Reshaping a minibinder for the UPF0102 protein AMK73_00335

The target is the bacterial UPF0102 protein AMK73_00335.

Target sequence: MGRRGEREAADHLKRLGYTILERNYRIRQGEIDLVAFRDGVLAFVEVRAQTEPAMVDALYTITRRKQRRIIKAAQTYVALNAVERGEVELRFDVVAVLFNDRGQRRDIRHIEGAFQETPKGFT

Starting minibinder: DEVLALRAFVEAVKNGDLSPEEFAERFREVFGDATESVERRHLKSYFESPEEFLKALEVILEIFEAEEQ

In silico complex, binder last:
């Protein structure tokens, strides 16, 4: 389910013109399912997959704890790969993949900017 | 304690001359058992430019220290 959902999400992003730079970036501090790039946007993507019944708001909702872990992993990625923040917009997305009970993909939705890195000036 | 491990890693890079094994040990102390391709990529980055790698670690140290607030 999860590995297949990630493959579906990656294919969706490629069809939209993204380049997939990283899959399954994992460190002790957190994990990012996909890192994708298009038109000056570096998207850190959380993939959610579930079998029907219908998608619920919880599928799009990422807990504050999970958000902090994803953000910390993303900040680590940015630093270690020498990404120039002034040249790139960082964005945190959710891609939700829904399968029916026969294992067929029924829907895929991409929520751009599902949550935010802490704004500049926040203390 | 990841902040202490990261401070030690920063100092080790400043002092220079880490072997691949010493680098991997320090990297894992901070970041755990990351994906092997990730470790290999950053090991290469360290040997290509220790100074740029140090800058990256110092940014990460600031991030980790802010999280302890």
């Amino acid at each position: 389910m999860g590995r297949r959902g990630e493959r579906e999400a990656a294919d969706h992003l490629k069809r939209l013109g993204y380049t997939i730079l990283e899959r399954n970036y994992r460190i002790r501090q957190g994990e990012i399912d996909l890192v994708a790039f298009r038109d000056g946007v570096l998207a850190f993507v959380e993939v959610r997959a579930q079998t029907e019944p219908a998608m619920v708001d919880a599928l799009y909702t990422i807990t504050r704890r999970k958000q902090r872990r994803i953000i910390k992993a993303a900040q680590t990625y940015v630093a270690l790969n020498a990404v120039e923040r002034g040249e790139v917009e960082l964005r945190f997305d959710v891609v939700a993949v829904l399968f029916n009970d026969r294992g067929q993909r029924r829907d895929i939705r991409h929520i751009e900017g599902a949550f935010q890195e802490t704004p500049k000036g926040f203390t | 304690d990841e902040v202490l491990a990261l401070r030690a890693f920063v100092e080790a890079v400043k002092n220079g001359d880490l072997s691949p094994e010493e680098f991997a040990e320090r990297f894992r102390e901070v970041f755990g058992d990351a994906t092997e391709s990730v470790e290999r990529r950053h090991l290469k980055s360290y040997f290509e430019s220790p100074e740029e790698f140090l800058k990256a670690l110092e940014v990460i140290l600031e991030i980790f220290e802010a999280e302890e607030q």

Every structure and outcome here is a computed prediction, untested by experiment.

The first round tries D33E, at a binder loop residue that only grazes target R26. Does it cost us any predicted binding? No, binding holds about level. The longer acid still just brushes target R26, so the extra reach seems to offer little. The starting design remains the parent, the best so far and the base for the next round.

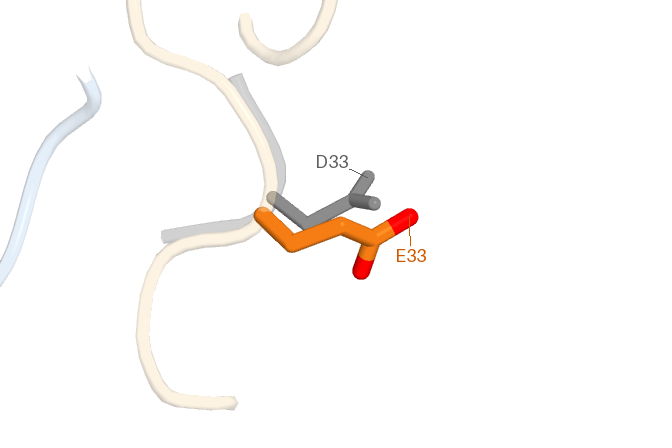
D33E, with no target residue near enough to draw; close-ups show old side chains gray, new ones orange and target residues blue. Here and below, any dashes link polar atoms that lie close in one sampled model; the text goes by what most predictions agree on, which may be fewer bonds.

Binder I60, in helix 4, rests against target T76, A79 and L80. Does I60V improve, impair or maintain predicted binding? It likely improves it. Valine keeps target T76 and L80, while both it and binder A56 lose touch with target A79. Lost contacts hardly explain a gain, though a smaller nonpolar side chain may fit this helical surface more comfortably. I60V joins the parent.

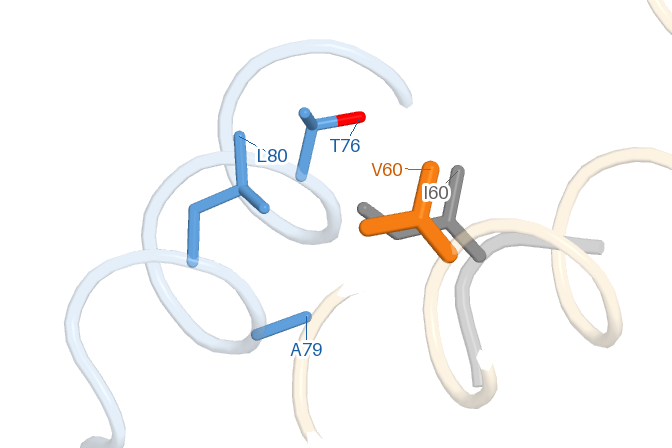
I60V beside target T76, A79 and L80.

Next come G32N, A34I and S37M. In the binder's loop, G32 skims target R28 and A34 leans on target I27; S37, in helix 3, skims target E22. Would you expect these to loosen the binder's hold? Yes, the predicted hold is far weaker, with no reliable bound arrangement. All three add bulk and could crowd the target's strands, but their effects cannot be separated.

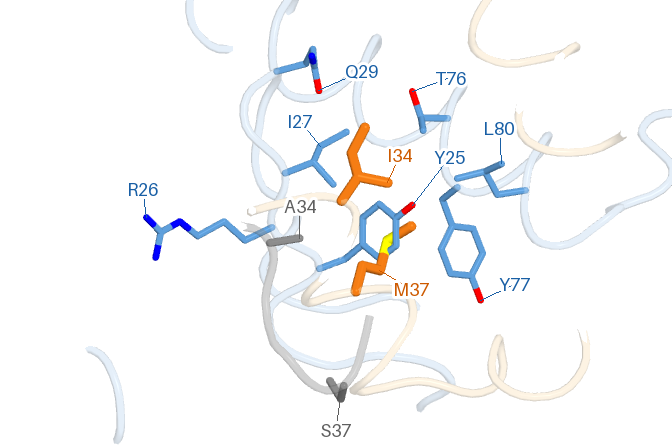
S37M and A34I on the parent's pose, near target Y25, R26 and I27.

In binder helix 4, I63 lies against target Q75 and E67 forms a salt bridge with target K72. Are I63V and E67R together positive, negative or null for predicted affinity? Strongly negative, most likely. Valine still meets target Q75, but arginine finds no lasting partner. A positive charge facing lysine is a plausible problem, though the shorter valine may contribute.

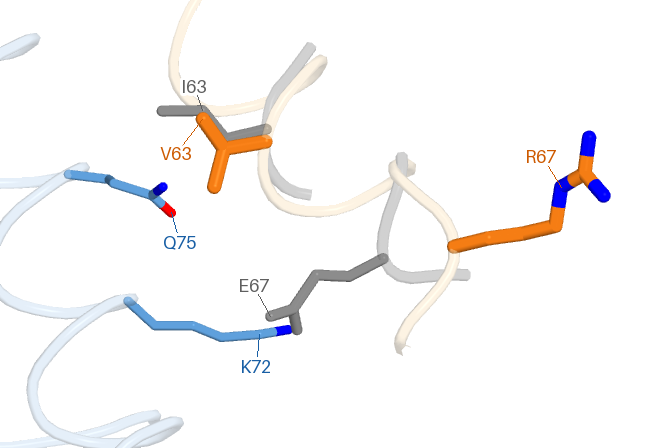
I63V and E67R with target K72 and Q75.

Binder E36 has no stable target contact, A56 touches target L80, and E67 pairs with target K72. Do E36P, A56N and E67A cost us binding? No, the model predicts a gain. N56 reaches both target A79 and L80, P36 makes no lasting contact, and A67 gives up the salt bridge. Wider coverage by asparagine, or proline stiffening the start of helix 3, might account for it. All three enter the parent.

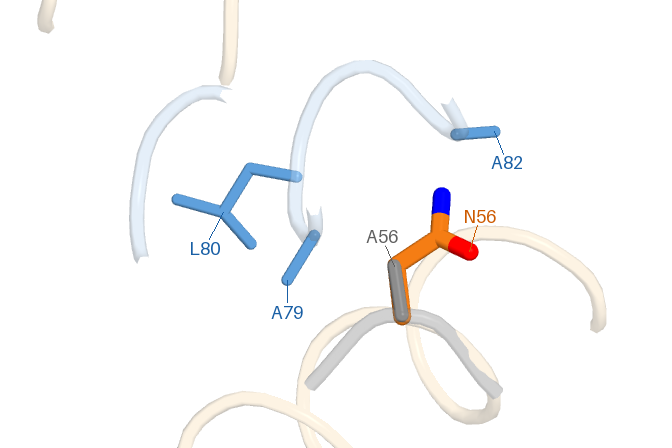
A56N near target A79, L80 and A82.

Binder G32 skims target R28, V60 sits on target T76 and L80, and F64 covers target Q29 and K72. What is your estimate for G32Y, V60R and F64A? Predicted binding is badly impaired, and no convincing complex emerges. Crowding the loop, pushing a charge into nonpolar packing and removing an aromatic ring could each do harm.

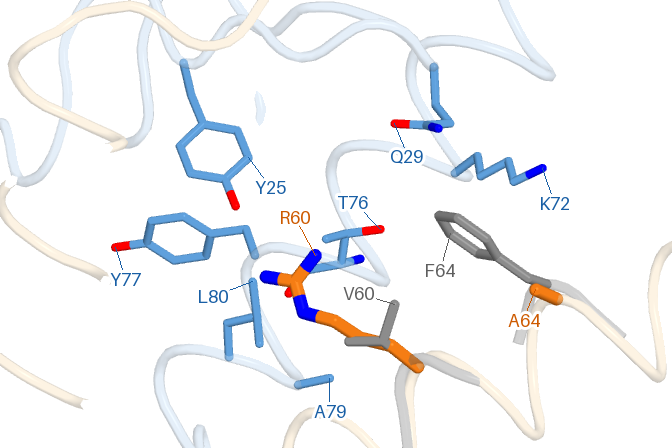
V60R and F64A on the parent's pose, near target Q29, K72, T76 and L80.

Binder N56 touches target A79 and L80, V60 touches target T76 and L80, and A67 just reaches target K72. Would N56S, V60I and A67D loosen the hold? Yes, it is predicted to loosen. Serine hydrogen-bonds to the backbone of target A79, isoleucine regains that same residue, and aspartate bridges to target K72, while binder H42 loses a hydrogen bond to target Y25. The new contacts do not explain the decline, but undoing the helpful I60V may be part of it.

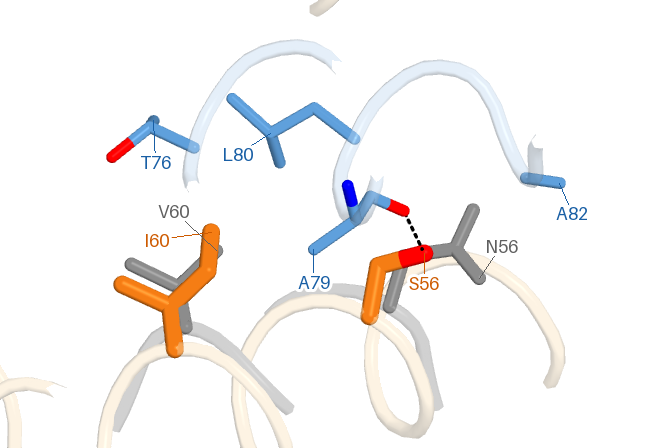
V60I and N56S with target T76, A79 and L80.

Binder F31, in helix 2, nestles against target I27 and T76 and shares a backbone hydrogen bond with target R28; L57 barely reaches target L80. How would you rate F31V with L57I? Very negative for predicted affinity, leaving no dependable pose. Valine is probably too short to span the target's strand and helix as the ring does, although L57I could also matter.

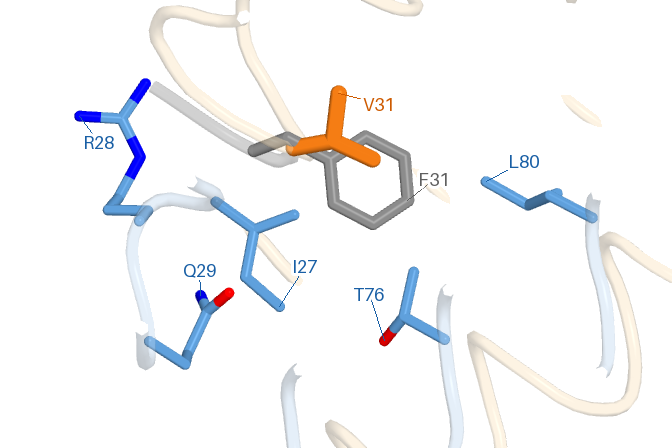
F31V among target I27, R28 and T76.

Another round combines F31V with I63S and F64Q. The original side chains cover target I27 and T76, Q75, and Q29 and K72, respectively. Is there a cost in predicted binding? Yes, a heavy one, and the binder finds no clear placement. Shrinking or making polar three hydrophobic contacts at once probably removes too much buried surface.

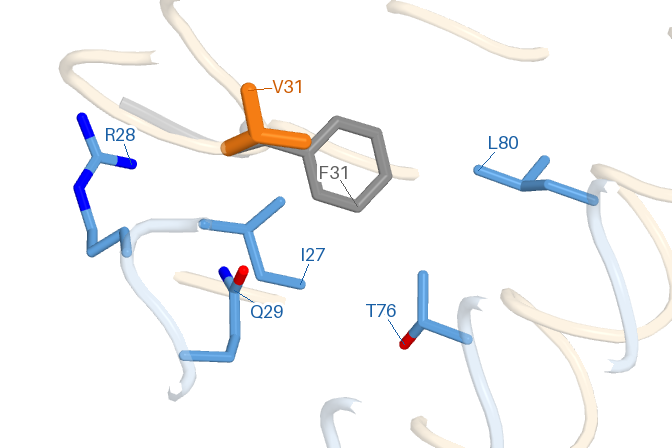
F31V on the parent's pose, beside target I27, R28 and T76.

Binder V30 makes backbone hydrogen bonds with target R28 and Q29, A34 rests on target I27, and I63 on target Q75. Do V30D, A34Q and I63Q improve, impair or maintain binding? They likely impair it severely, and the model cannot settle on a complex. Each turns a nonpolar side chain polar, which may make the interface costlier to strip of water.

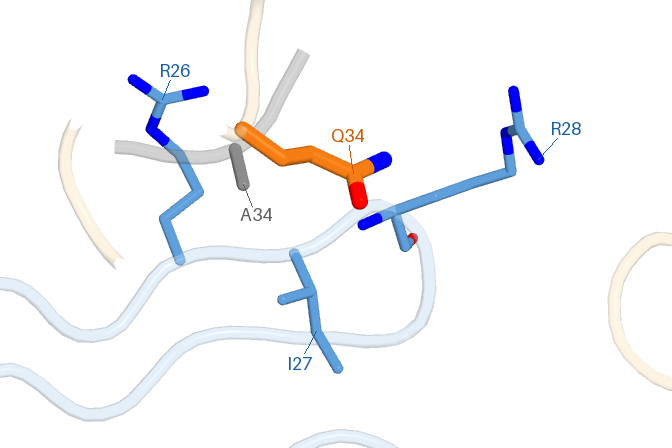
A34Q on the parent's pose, near target R26, I27 and R28.

Binder E2, in helix 1, hydrogen-bonds to target Q29 and pairs with target K72. Binder E29 makes a backbone hydrogen bond with target R28, and N56 touches target A79 and L80. Should E2M, E29V and N56R loosen the grip? Yes, the predicted grip is much weaker. Methionine merely rests on target Q29, valine keeps the backbone bond, and arginine adds target A82 and a bond to target L80's backbone. Trading away two acids and adding a base may suit this positively charged site poorly.

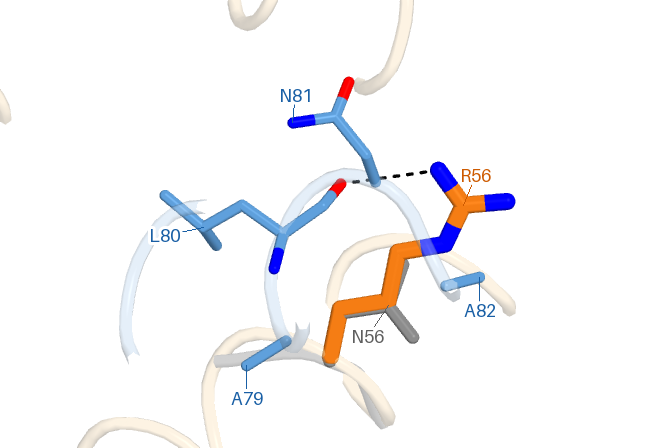
N56R beside target A79, L80 and A82.

Binder G32 only brushes target R28. Is G32E alone positive, negative or null for affinity? Sharply negative, the prediction says. Glutamate gains packing, a salt bridge and a backbone hydrogen bond with target R28, but binder R28, E29 and F31 all lose their backbone bonds to it. Glycine probably allows a turn that lets the end of helix 2 grip this residue, and the new charge pair seems a poor exchange.

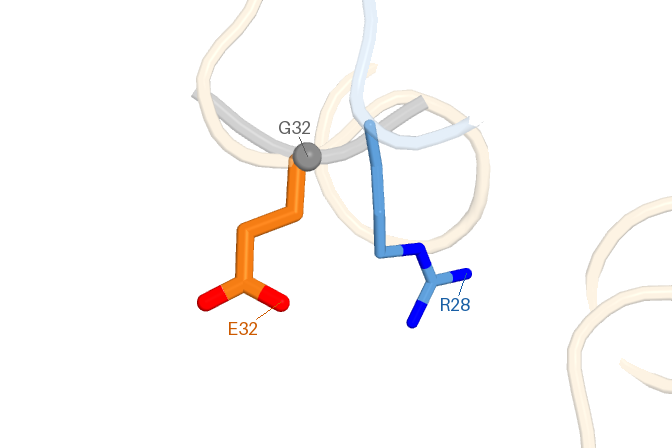
G32E with target R28.

Binder F31 spans target I27 and T76, N56 meets target A79 and L80, and A67 grazes target K72. Do F31L, N56L and A67W cost us binding? Yes, much of the predicted binding is lost. L56 adds target A82, and W67 spreads over target R68, I71 and K72 and hydrogen-bonds to target Q75. But L31 misses target T76, and binder V30 and T35 lose bonds to target R28, N24 and R26. Gains at the edges apparently cannot offset a disturbed center.

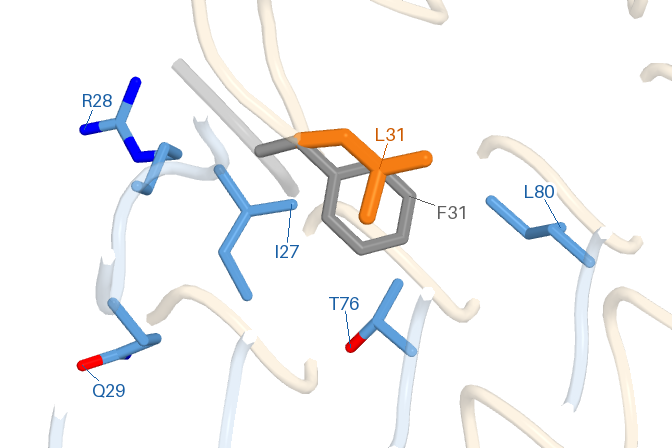
F31L among target I27, R28 and T76.

Binder A67 still makes only glancing contact with target K72. What is your estimate for A67T? It likely maintains predicted binding. Threonine touches and hydrogen-bonds to target K72, while binder H42 loses its bond to target Y25. The two effects may cancel, and the parent keeps alanine.

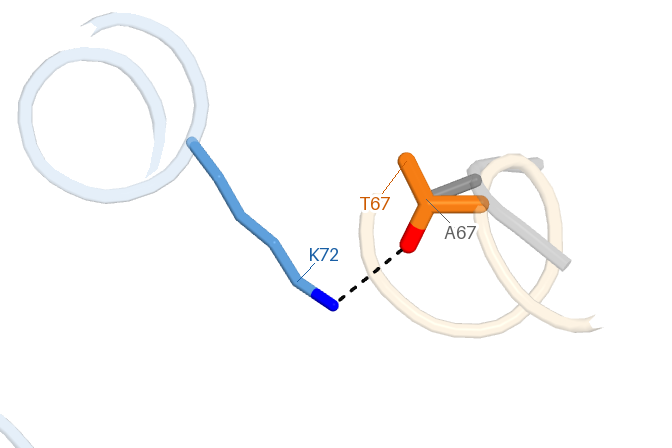
A67T beside target K72.

Binder T35, in the loop, hydrogen-bonds to the backbone of target N24 and R26, and R41, in helix 3, pairs with target E22. Would T35N and R41N loosen the hold? No, the predicted hold is about unchanged. N35 keeps bonds to both partners and binder H42 settles against target Y25, while N41 barely reaches target E22. That salt bridge appears expendable in this combination. The parent stays as it is.

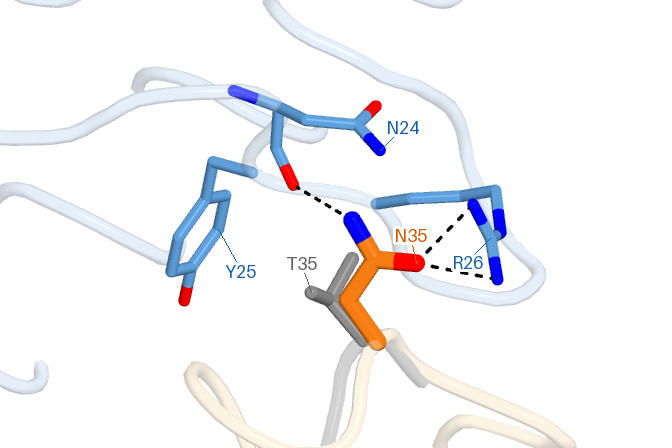
T35N along target N24, Y25 and R26.

Binder H42, in helix 3, hydrogen-bonds to target Y25 and touches target L80, while A67 skims target K72. How would you rate H42N with A67D? Positive for predicted affinity, most likely. Asparagine only grazes target L80, and aspartate packs against target K72 and forms a salt bridge. Charge pairing is a plausible reason, but A67D also appeared in a losing combination, so it cannot take sole credit. Both replacements enter the parent.

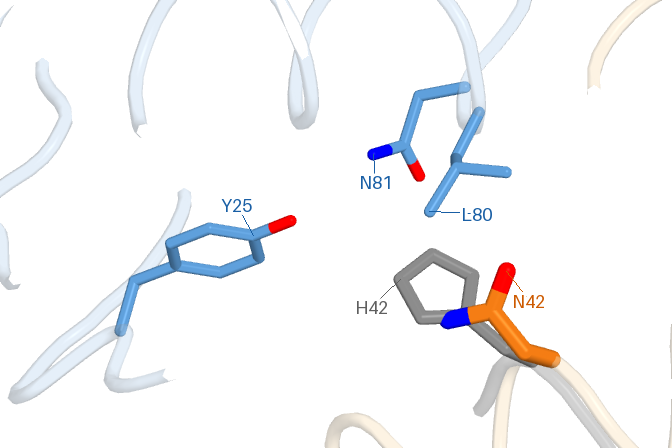
H42N near target Y25, L80 and N81.

Binder T35 bonds to the backbone of target N24 and R26, V38 rests on target Y25, and F64 covers target Q29 and K72. Do T35L, V38Y and F64Q carry a cost? Yes, predicted binding falls steeply, with no trustworthy pose. Leucine lacks threonine's hydrogen-bonding group, tyrosine may crowd the target's strand, and glutamine gives up the ring; any could be responsible.

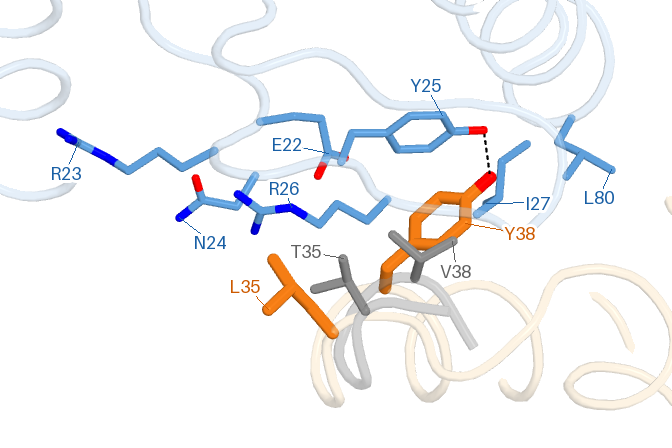
V38Y and T35L near target N24, Y25 and R26.

Binder F31 touches target I27 and T76, A34 also touches target I27, and F53 brushes target L80. Do F31L, A34I and F53A improve, impair or maintain binding? They are predicted to impair it greatly. L31 and I34 both keep target I27, but L31 again misses target T76 and A53 has no stable contact. Binder S37 gains a bond to target E22 and N42 settles on target L80, evidently too little. Losing two rings may weaken both the interface and the binder's own core.

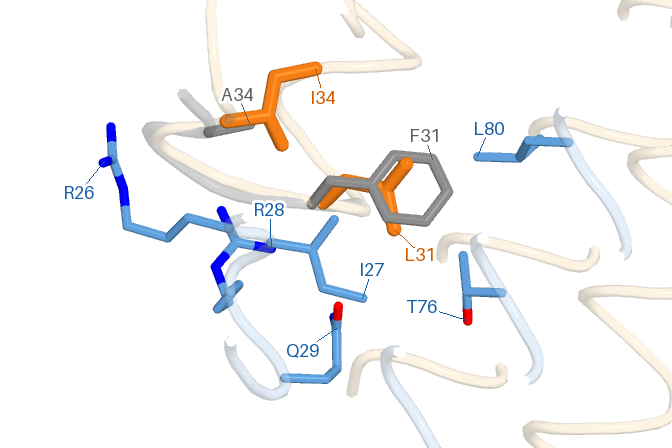
F31L and A34I beside target I27, R28 and T76.

With binder F31 against target I27 and T76, and I63 against target Q75, would you expect F31Q and I63Q to loosen the hold? Yes, the predicted hold weakens greatly, and no credible placement remains. Glutamine is probably a poor substitute for nonpolar packing, though the pair does not reveal which position matters more.

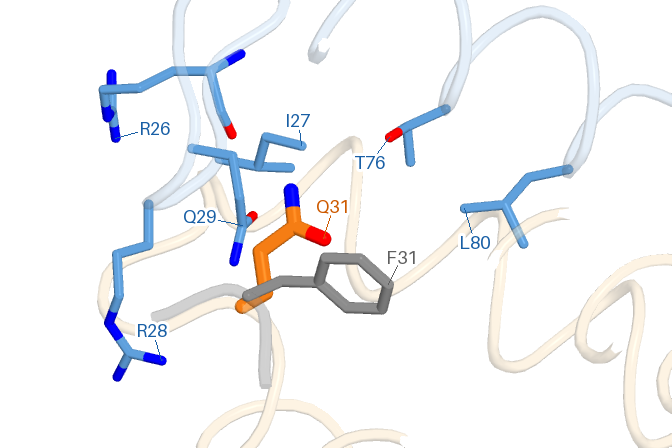
F31Q on the parent's pose, near target I27, R28 and T76.

The best design carries E36P, H42N, A56N, I60V and E67D relative to the start. It is predicted to bind far better, with a confidently modelled interface.

Final sequence: DEVLALRAFVEAVKNGDLSPEEFAERFREVFGDATPSVERRNLKSYFESPEEFLKNLEVVLEIFEADEQ

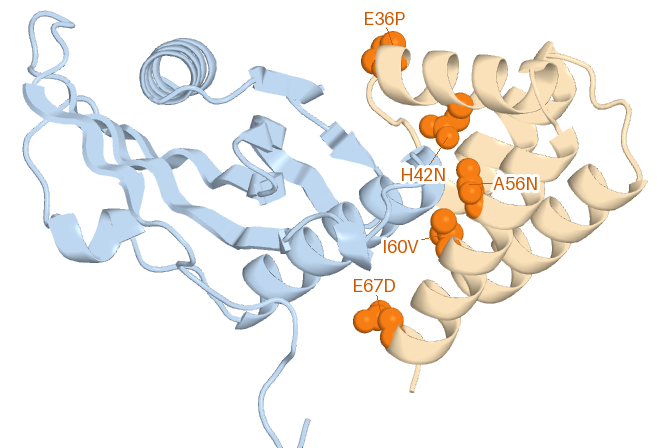
The final complex, target pale blue and binder pale orange, with side chains that differ from the start as orange spheres.

The predictions favor a binder that grips target R28 through backbone hydrogen bonds from the end of helix 2, followed by glycine at binder 32. They favor phenylalanine at binder 31, spanning target I27 and T76; every variant without it fares much worse, although each has other replacements too. Along the target's strand, the preferred binder keeps small A34 and V38, with a hydrogen-bonding threonine or asparagine at 35.

Against the target's helix, the predictions favor compact valine at binder 60 and retain hydrophobic I63 and F64, with N56 beside target A79. Target K72 is met by binder acids at 2 and 67, though neutral residues at 67 are tolerated. Binder 33 and 41 look more forgiving. The things to avoid are a side chain at binder 32, polar or shrunken replacements at 31, 63 and 64, positive charge facing target K72, and extra contacts won at the expense of the backbone bonds.